# Antibody substitutions against an Imm33-like domain

The antibody Fv covers a surface of strands, flanking loops and a short stretch of helix on an Imm33-like domain-containing protein from Pseudomonadota. Every structure here is predicted, and every binding outcome is inferred from those models without measurement.

Target: MTAPTAPTPQQKAVCDRYGLPVLVPEDMIAVALATLGRSPIYGTRIALPEGGNVSWFIHCGDYSDAEDFYQPVHAEHLHERLPHVMNYLCLPAGARFIIDTEGYEDVWIEAPDPGTAEAP

Starting design: VH: QVQLVQSGAEVKKPGASVKVSCKGSGYKFNHMPLHWVRQAPGQRLEWIGEIDPYFNRTKYNQKFKGRVTLTVDISASTAYMELSSLRSEDTAVYYCARRGPGGGNEKVKIIWGQGTLVTVSS VL: DVVMTQSPLSLPVTPGEPASISCRSSQSVEFSLGINLLNWYLQKPGQSPQLLIYGASYRASGVPDRFSGSGSGTDFTLKISRVEAEDVGVYYCMQSGQIPYTFGQGTKVEIK

Predicted complex (target, then binder):
Amino acid sequence: MTAPTAPTPQQKAVCDRYGLPVLVPEDMIAVALATLGRSPIYGTRIALPEGGNVSWFIHCGDYSDAEDFYQPVHAEHLHERLPHVMNYLCLPAGARFIIDTEGYEDVWIEAPDPGTAEAP
Amino acid sequence: QVQLVQSGAEVKKPGASVKVSCKGSGYKFNHMPLHWVRQAPGQRLEWIGEIDPYFNRTKYNQKFKGRVTLTVDISASTAYMELSSLRSEDTAVYYCARRGPGGGNEKVKIIWGQGTLVTVSS
Amino acid sequence: DVVMTQSPLSLPVTPGEPASISCRSSQSVEFSLGINLLNWYLQKPGQSPQLLIYGASYRASGVPDRFSGSGSGTDFTLKISRVEAEDVGVYYCMQSGQIPYTFGQGTKVEIK
Repeated sequence: MTAPTAPTPQQKAVCDRYGLPVLVPEDMIAVALATLGRSPIYGTRIALPEGGNVSWFIHCGDYSDAEDFYQPVHAEHLHERLPHVMNYLCLPAGARFIIDTEGYEDVWIEAPDPGTAEAP
Repeated sequence: QVQLVQSGAEVKKPGASVKVSCKGSGYKFNHMPLHWVRQAPGQRLEWIGEIDPYFNRTKYNQKFKGRVTLTVDISASTAYMELSSLRSEDTAVYYCARRGPGGGNEKVKIIWGQGTLVTVSS
Repeated sequence: DVVMTQSPLSLPVTPGEPASISCRSSQSVEFSLGINLLNWYLQKPGQSPQLLIYGASYRASGVPDRFSGSGSGTDFTLKISRVEAEDVGVYYCMQSGQIPYTFGQGTKVEIK
């Protein structure tokens, strides 16, 4: 049996700073690849849907509700394209973050609205 | 440092509207959700709503539905709360508030405006 | 709406003595396992509120360790191990587990 990947000290530190429990991310993350390189970086973690394998949705700069806005990305490759988000991936379901490359950070829990319990 | 500076006190008659401003400084204003809270004399704090300036998304306490509008002017780093059809029970100090920036080893902090007294009397 | 009920509403204290404030919610404020969306604020005379405790038990920035929070679900407690003169004011609990976010009535702490 393969043990799950343990959270890093930095991932634990973010959770501890906000008084939140640690939740290891899934292997797959939804990323708006066309937005990479823009600022700020936004993350939203939903409760994992039954039968689903993605809970994280990350984009940079402007949001779009286009059907193909997000693409699945393996979490293990994310540090190559979005190193700044790696420390936030253990935030629990319901978490949102806004960060940039200059040290700005805002993290909070947004309780799901029944009509928006799915992806943002 | 992030600061929130609110507009000055207002005196209004019943049925009028009031628009309170909340000017932010110290960080990019459009990155952070902003909350509005009021406190009537001798009463508890009461949450009015929040605005997420990036998504232009608002959430309102249903008690104020149809009477409150939250807006943001990003270029001016200023949020506004407009309350219409004022009643005497709307007399209160109105506050804006947001989370302070995190990062490093700093713990959570909330930044509050200084408050704006709105008095509704005939 | 979630009703937050504080006890006592008035708490005269002698400096150096402990103080304890209770907050009960009409519904659970536990968002998910281990997350209690419950804050404590202090409003000193003539000032805006300031955050003391978030997540039921975590001290906010700059808050001395004589303040501690505990509880889960519907029952929460704020304790001050040794009250100092600067601790006077009105203490509020607040839930942010569901909209509208709601505050307790407040507990006025004053030196007797």

Numbering is sequential along each chain. Each mutant is built on and compared with the incumbent, the best design so far.

## Heavy-chain His31Tyr/Gly104Tyr

Problem: His31 in CDR-H1 rests against target Pro40 and Tyr104, while the Gly104 backbone in CDR-H3 hydrogen-bonds to target Arg17. My budget covers only predicted improvements. Does this mutant qualify?

Solution: It qualifies; predicted binding rises greatly, making it the incumbent. Tyr31 keeps histidine's contacts, adds target Ile98 and hydrogen-bonds to target Asp100, while heavy-chain Tyr104 only grazes the surface. Tyr31's longer reach plausibly helps, though neither substitution is tested alone.

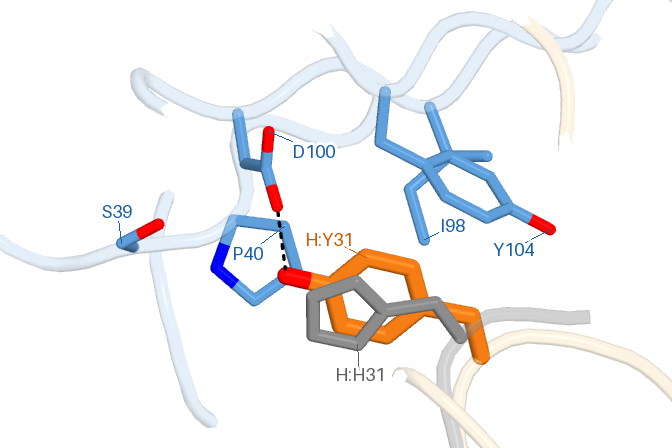
Heavy-chain His31Tyr, old side chain gray and new orange, with target Pro40, Ile98, Asp100 and Tyr104 in blue. The close-ups each come from a single predicted structure, whose polar contacts are dashed; the discussion ignores those that don't recur across predictions.

## Heavy-chain Lys28Val/Gly102Ile

Problem: Lys28 forms salt bridges with target Asp100 and Glu102; Gly102 skims target residues 103–105. Would this mutant bind more weakly or more strongly?

Solution: Far more weakly, the prediction says. No reliable pose emerges, so lost charge pairing and a crowded CDR-H3 are only possible explanations.

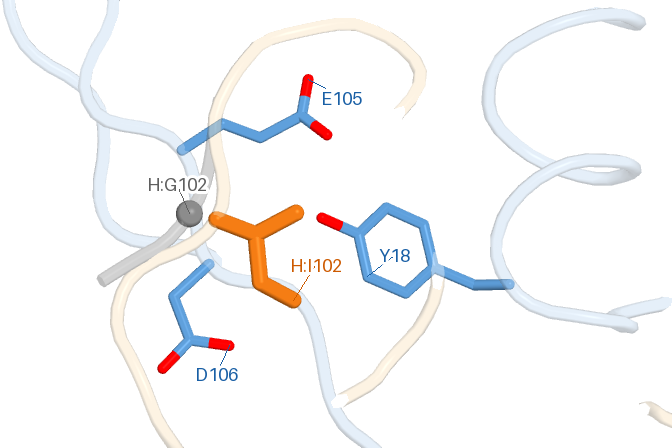
Heavy-chain Gly102Ile with target Tyr18, Glu105 and Asp106.

## Light-chain Tyr58Asn

Problem: Tyr58 in CDR-L2 lies against target Gly19. Summarise the substitution's consequence for binding.

Solution: Enhanced predicted binding, and a new incumbent. Asn58 only brushes target Tyr18 and Gly19, while light-chain Tyr54 gains a hydrogen bond to the target Tyr18 backbone. A smaller residue may let its neighbours settle.

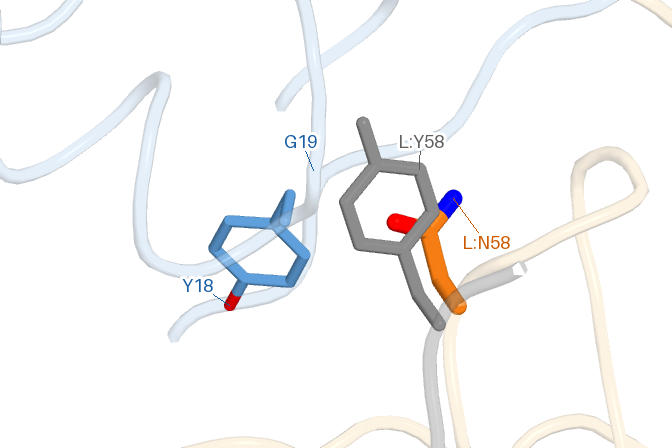
Light-chain Tyr58Asn with target Tyr18 and Gly19.

## Heavy-chain Tyr31Arg/Arg57Lys

Problem: Tyr31 contacts target Pro40, Ile98, Asp100 and Tyr104. Arg57 in CDR-H2 sits near target Arg96 and hydrogen-bonds to the target Pro120 backbone. Does this mutant merit my budget?

Solution: It doesn't; predicted binding falls sharply. Arg31 merely grazes target Tyr42, and Lys57 finds no stable partner. Lost aromatic packing may contribute.

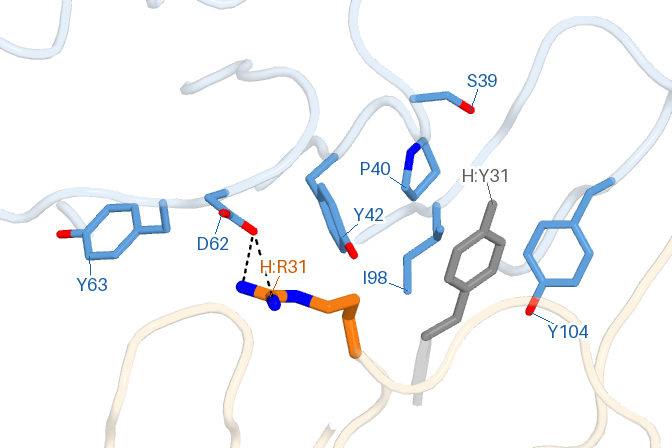
Heavy-chain Tyr31Arg with target Pro40, Tyr42, Ile98 and Tyr104.

## Heavy-chain Tyr31Arg/Val108Ser

Problem: Tyr31 covers the patch around target Ile98, and Val108 in CDR-H3 meets target Tyr18. Should we expect weaker or stronger binding?

Solution: Weaker, as modelled. Arg31 touches target Tyr42 and pairs with target Asp62, while Ser108 scarcely reaches target Tyr18. The new salt bridge apparently cannot repay the lost packing.

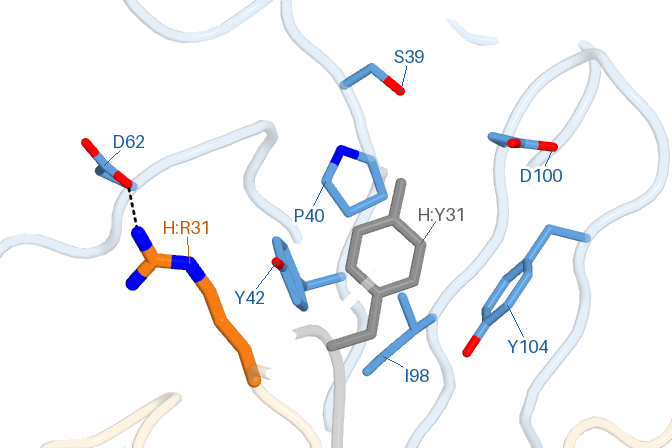
Heavy-chain Tyr31Arg with target Pro40, Tyr42, Asp62 and Ile98.

## Light-chain Ile35Leu

Problem: Ile35 in CDR-L1 nestles against target Pro21, Pro92 and Ile109. Sum up the effect on binding.

Solution: Reduced predicted binding. Leu35 trades target Pro92 for Leu20, and heavy-chain Gly102 loses its backbone hydrogen bond with target Glu105. Both isomers are hydrophobic, so shape probably matters.

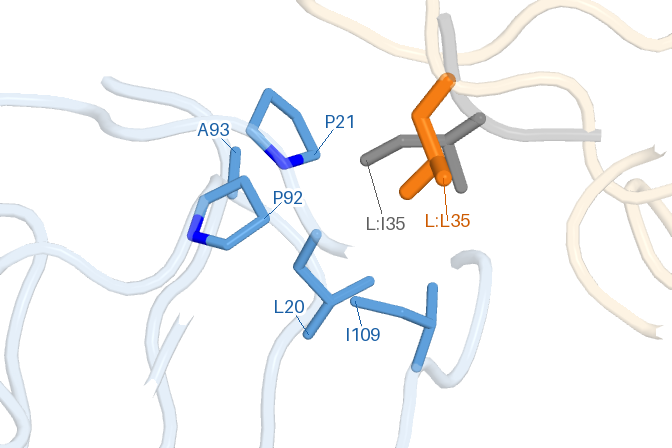
Light-chain Ile35Leu with target Leu20, Pro21, Pro92 and Ile109.

## Heavy-chain Gly100Ser

Problem: Gly100 in CDR-H3 lightly touches target Asp106. Does serine qualify as an improvement?

Solution: It doesn't; computed binding goes down. The contacts are unchanged and offer no explanation, though the loop may need glycine's flexibility.

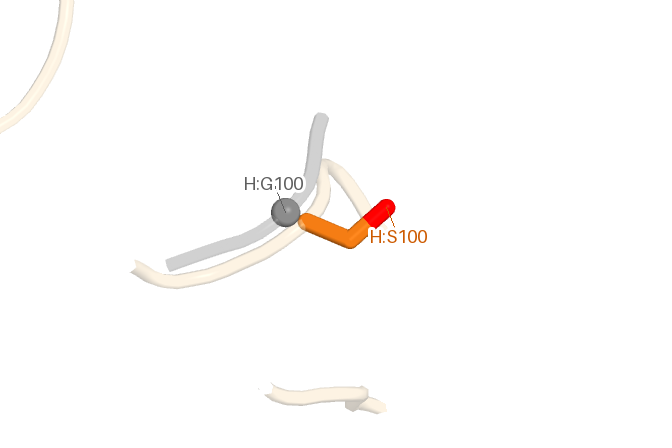
Heavy-chain Gly100Ser, with no target residue near enough to draw.

## Heavy-chain Tyr31Gln

Problem: Tyr31 lies against target Pro40, Ile98 and Tyr104 and hydrogen-bonds to target Asp100. Would glutamine make binding weaker or stronger?

Solution: Much weaker, by prediction. Gln31 retains target Pro40 and Ile98 but loses Asp100 and Tyr104, suggesting that a flexible amide cannot replace the ring and its hydroxyl.

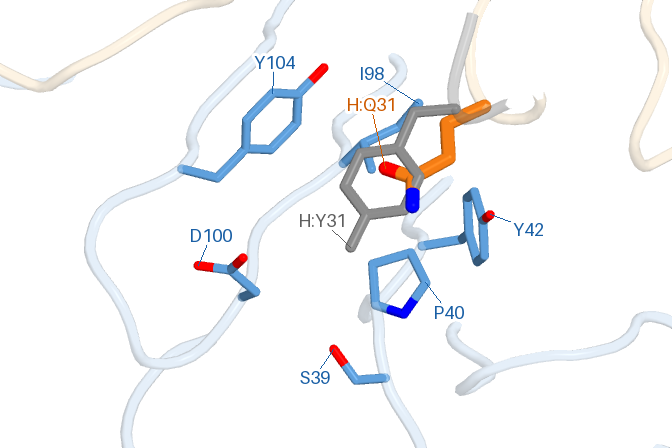
Heavy-chain Tyr31Gln with target Pro40, Ile98, Asp100 and Tyr104.

## Heavy-chain Phe55Tyr/Val108Leu

Problem: Phe55 in CDR-H2 sits among target Tyr42, His59 and Tyr63; Val108 meets target Tyr18. What is the binding consequence?

Solution: Greatly reduced predicted binding. Tyr55 hydrogen-bonds to target Thr44 and exchanges target Tyr42 for Arg96, while Leu108 holds no lasting contact. Either larger residue may fit poorly.

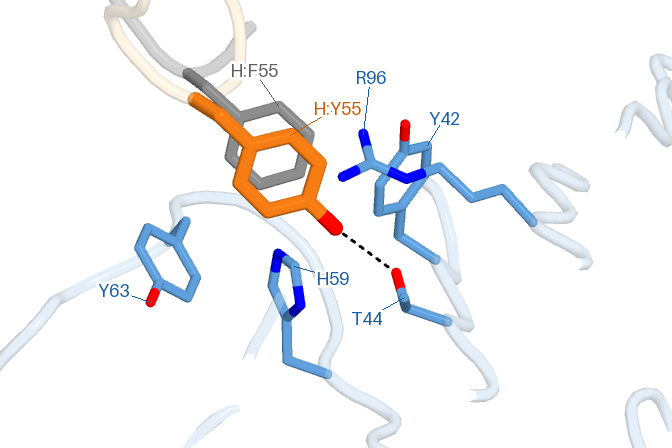
Heavy-chain Phe55Tyr with target Tyr42, Thr44, His59, Tyr63 and Arg96.

## Heavy-chain Tyr31Arg

Problem: Tyr31 spans target Pro40, Ile98, Asp100 and Tyr104. Does arginine alone earn a place in my budget?

Solution: It doesn't; predicted binding drops steeply. Arg31 keeps only target Pro40, supporting the importance of tyrosine's fit. The contacts do not settle why Tyr31Arg/Val108Ser suffers less.

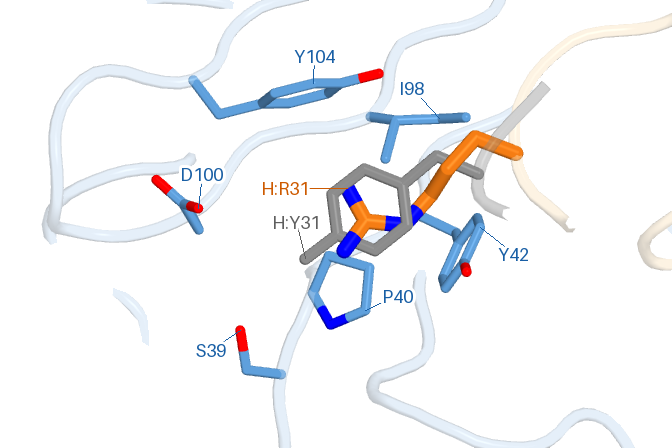
Heavy-chain Tyr31Arg with target Pro40, Ile98, Asp100 and Tyr104.

## Light-chain Gly97Leu

Problem: Gly97 in CDR-L3 just reaches target Ala111. Would binding be weaker or stronger with leucine?

Solution: Stronger, as computed, and this mutant becomes the incumbent. Leu97 still only brushes target Ala111, leaving the gain without a direct explanation. Light-chain Leu33 now meets target Pro21, so the benefit may be indirect.

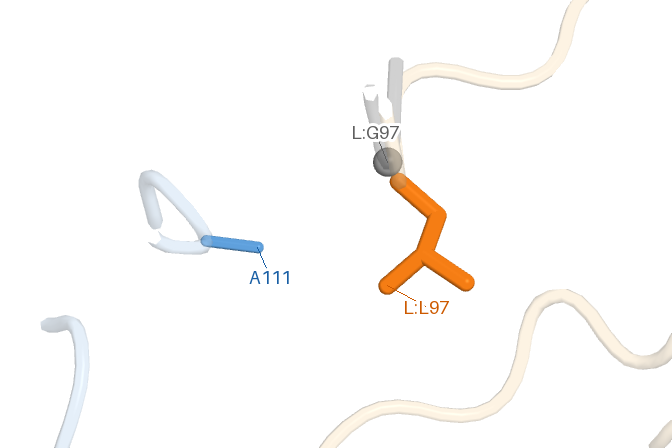
Light-chain Gly97Leu with target Ala111.

## Heavy-chain Phe55Asn/light-chain Ile35Phe

Problem: Phe55 contacts target Tyr42, His59, Tyr63 and Pro120; Ile35 contacts target Pro21, Pro92 and Ile109. Summarise the effect on binding.

Solution: Reduced predicted binding. Asn55 keeps only target Tyr63, Phe35 swaps target Pro92 for Leu20, and heavy-chain Tyr54 loses hydrogen bonds. Poorer packing at either site could be responsible.

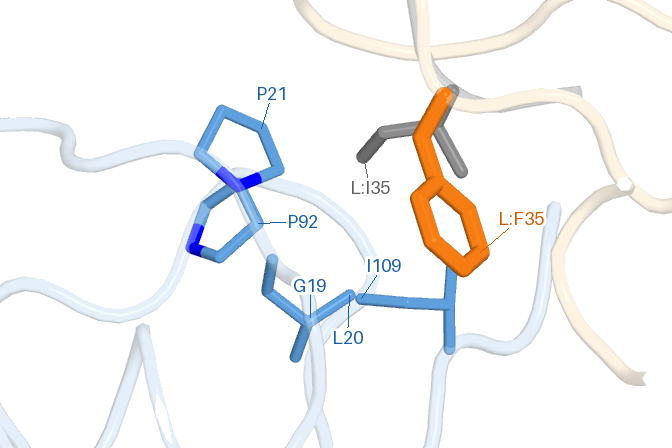
Light-chain Ile35Phe with target Leu20, Pro21, Pro92 and Ile109.

## Heavy-chain Tyr104Glu

Problem: Heavy-chain Tyr104 leans on target Glu105. If I fund only improvements, does glutamate qualify?

Solution: It doesn't; predicted binding is flat. Glu104 lies against target Arg17 instead, suggesting that the ring is dispensable.

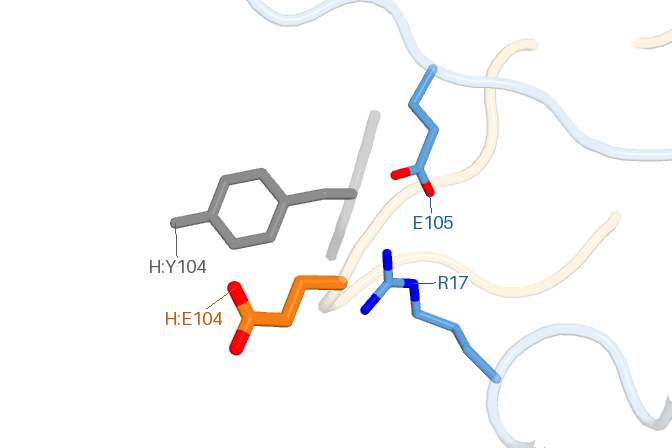
Heavy-chain Tyr104Glu with target Arg17 and Glu105.

## Heavy-chain Gly102Trp/light-chain Ile99His

Problem: Gly102 skims target Tyr104 and Glu105, and Ile99 in CDR-L3 grazes target Asp113. Would binding weaken or strengthen?

Solution: Probably neither; the predictions are roughly equal. Trp102 packs and hydrogen-bonds with target Glu105 and Asp106, as His99 does with target Asp113. The cost of stripping water from these acids may offset the added contacts.

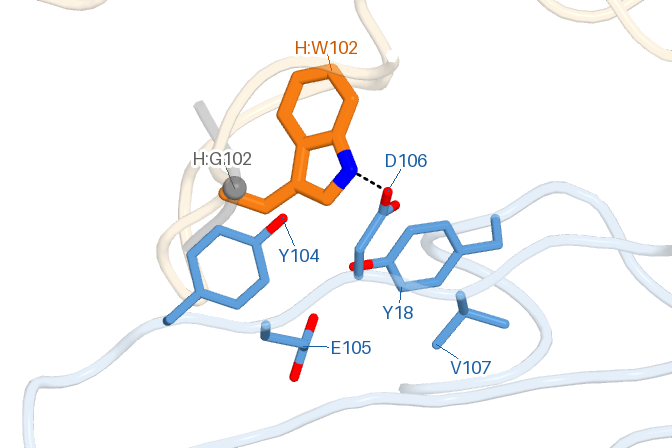
Heavy-chain Gly102Trp with target Tyr104, Glu105 and Asp106.

## Heavy-chain Met32Phe

Problem: Met32 in CDR-H1 rests on target Trp108. What follows for binding?

Solution: Reduced binding in the model. Phe32 leaves that tryptophan and only brushes target Ile98, Tyr104 and Asp106, while heavy-chain Tyr31 loses its hydrogen bond to target Asp100. The rigid ring may displace the loop.

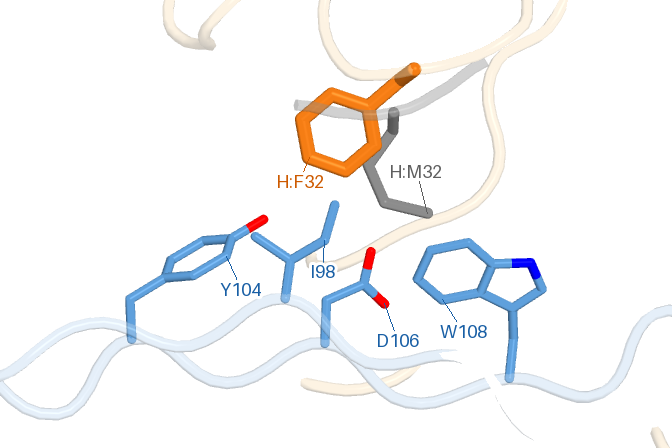
Heavy-chain Met32Phe with target Ile98, Tyr104, Asp106 and Trp108.

## Heavy-chain Tyr104Asp

Problem: The incumbent's Tyr104 contacts target Glu105. Is aspartate worth my budget?

Solution: It isn't; computed binding stays about level. Asp104 hardly reaches target Arg17, so close packing here seems unnecessary.

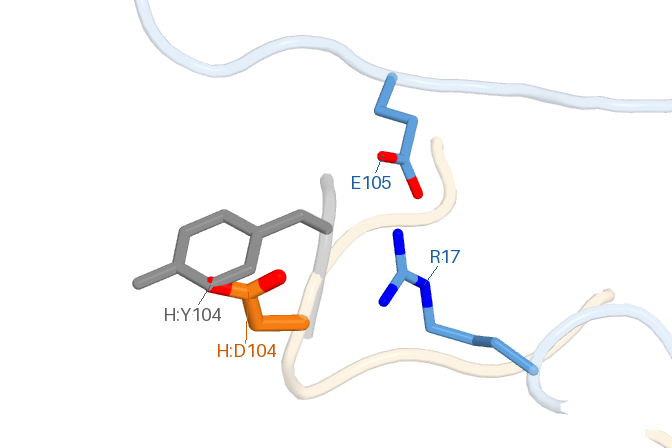
Heavy-chain Tyr104Asp with target Arg17 and Glu105.

## Heavy-chain Tyr104Ala

Problem: Alanine removes the ring that meets target Glu105. Would binding be weaker or stronger?

Solution: Roughly equal, by prediction. The Ala104 backbone hydrogen-bonds to target Arg17. This tolerance suggests that Tyr31 drives the His31Tyr/Gly104Tyr gain, although a benefit from simply replacing glycine remains possible.

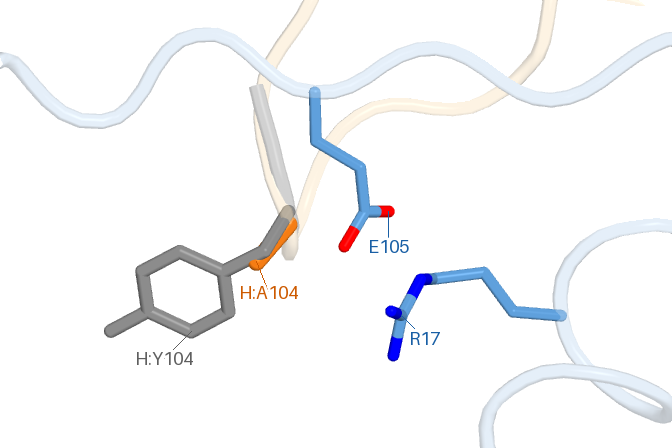
Heavy-chain Tyr104Ala with target Arg17 and Glu105.

## What this target wants from a binder

The best design carries heavy-chain His31Tyr/Gly104Tyr and light-chain Tyr58Asn/Gly97Leu. Its interface is confidently modelled, and its predicted binding is far better than the starting design's.

Final design: VH: QVQLVQSGAEVKKPGASVKVSCKGSGYKFNYMPLHWVRQAPGQRLEWIGEIDPYFNRTKYNQKFKGRVTLTVDISASTAYMELSSLRSEDTAVYYCARRGPGGYNEKVKIIWGQGTLVTVSS VL: DVVMTQSPLSLPVTPGEPASISCRSSQSVEFSLGINLLNWYLQKPGQSPQLLIYGASNRASGVPDRFSGSGSGTDFTLKISRVEAEDVGVYYCMQSLQIPYTFGQGTKVEIK

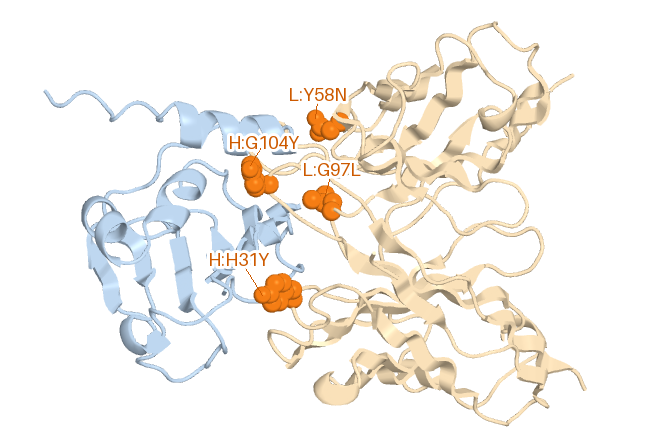
The final complex, target pale blue and binder pale orange, with substituted side chains as orange spheres.

On the heavy chain, the predictions most clearly favor tyrosine at 31, with its ring against target Pro40, Ile98 and Tyr104 and a hydrogen bond to target Asp100. They also favor flexible Met32 on target Trp108, and glycine at heavy-chain 100. Paired substitutions give less certain support for heavy-chain Lys28 beside target Glu102, Phe55 among the target's aromatic rings, and compact Val108 on target Tyr18. Heavy-chain Tyr54, Lys59 and Arg99 supply hydrogen bonds or salt bridges but go untested.

On the light chain, the predictions favor β-branched Ile35 against target Pro21, Pro92 and Ile109, asparagine over tyrosine at 58, and leucine over glycine at 97.

They argue against arginine or glutamine at heavy-chain 31, phenylalanine at 32, serine at 100, and leucine at light-chain 35. Heavy-chain 104 accepts aromatic, acidic or small side chains, and extra contacts alone do not ensure better predicted binding.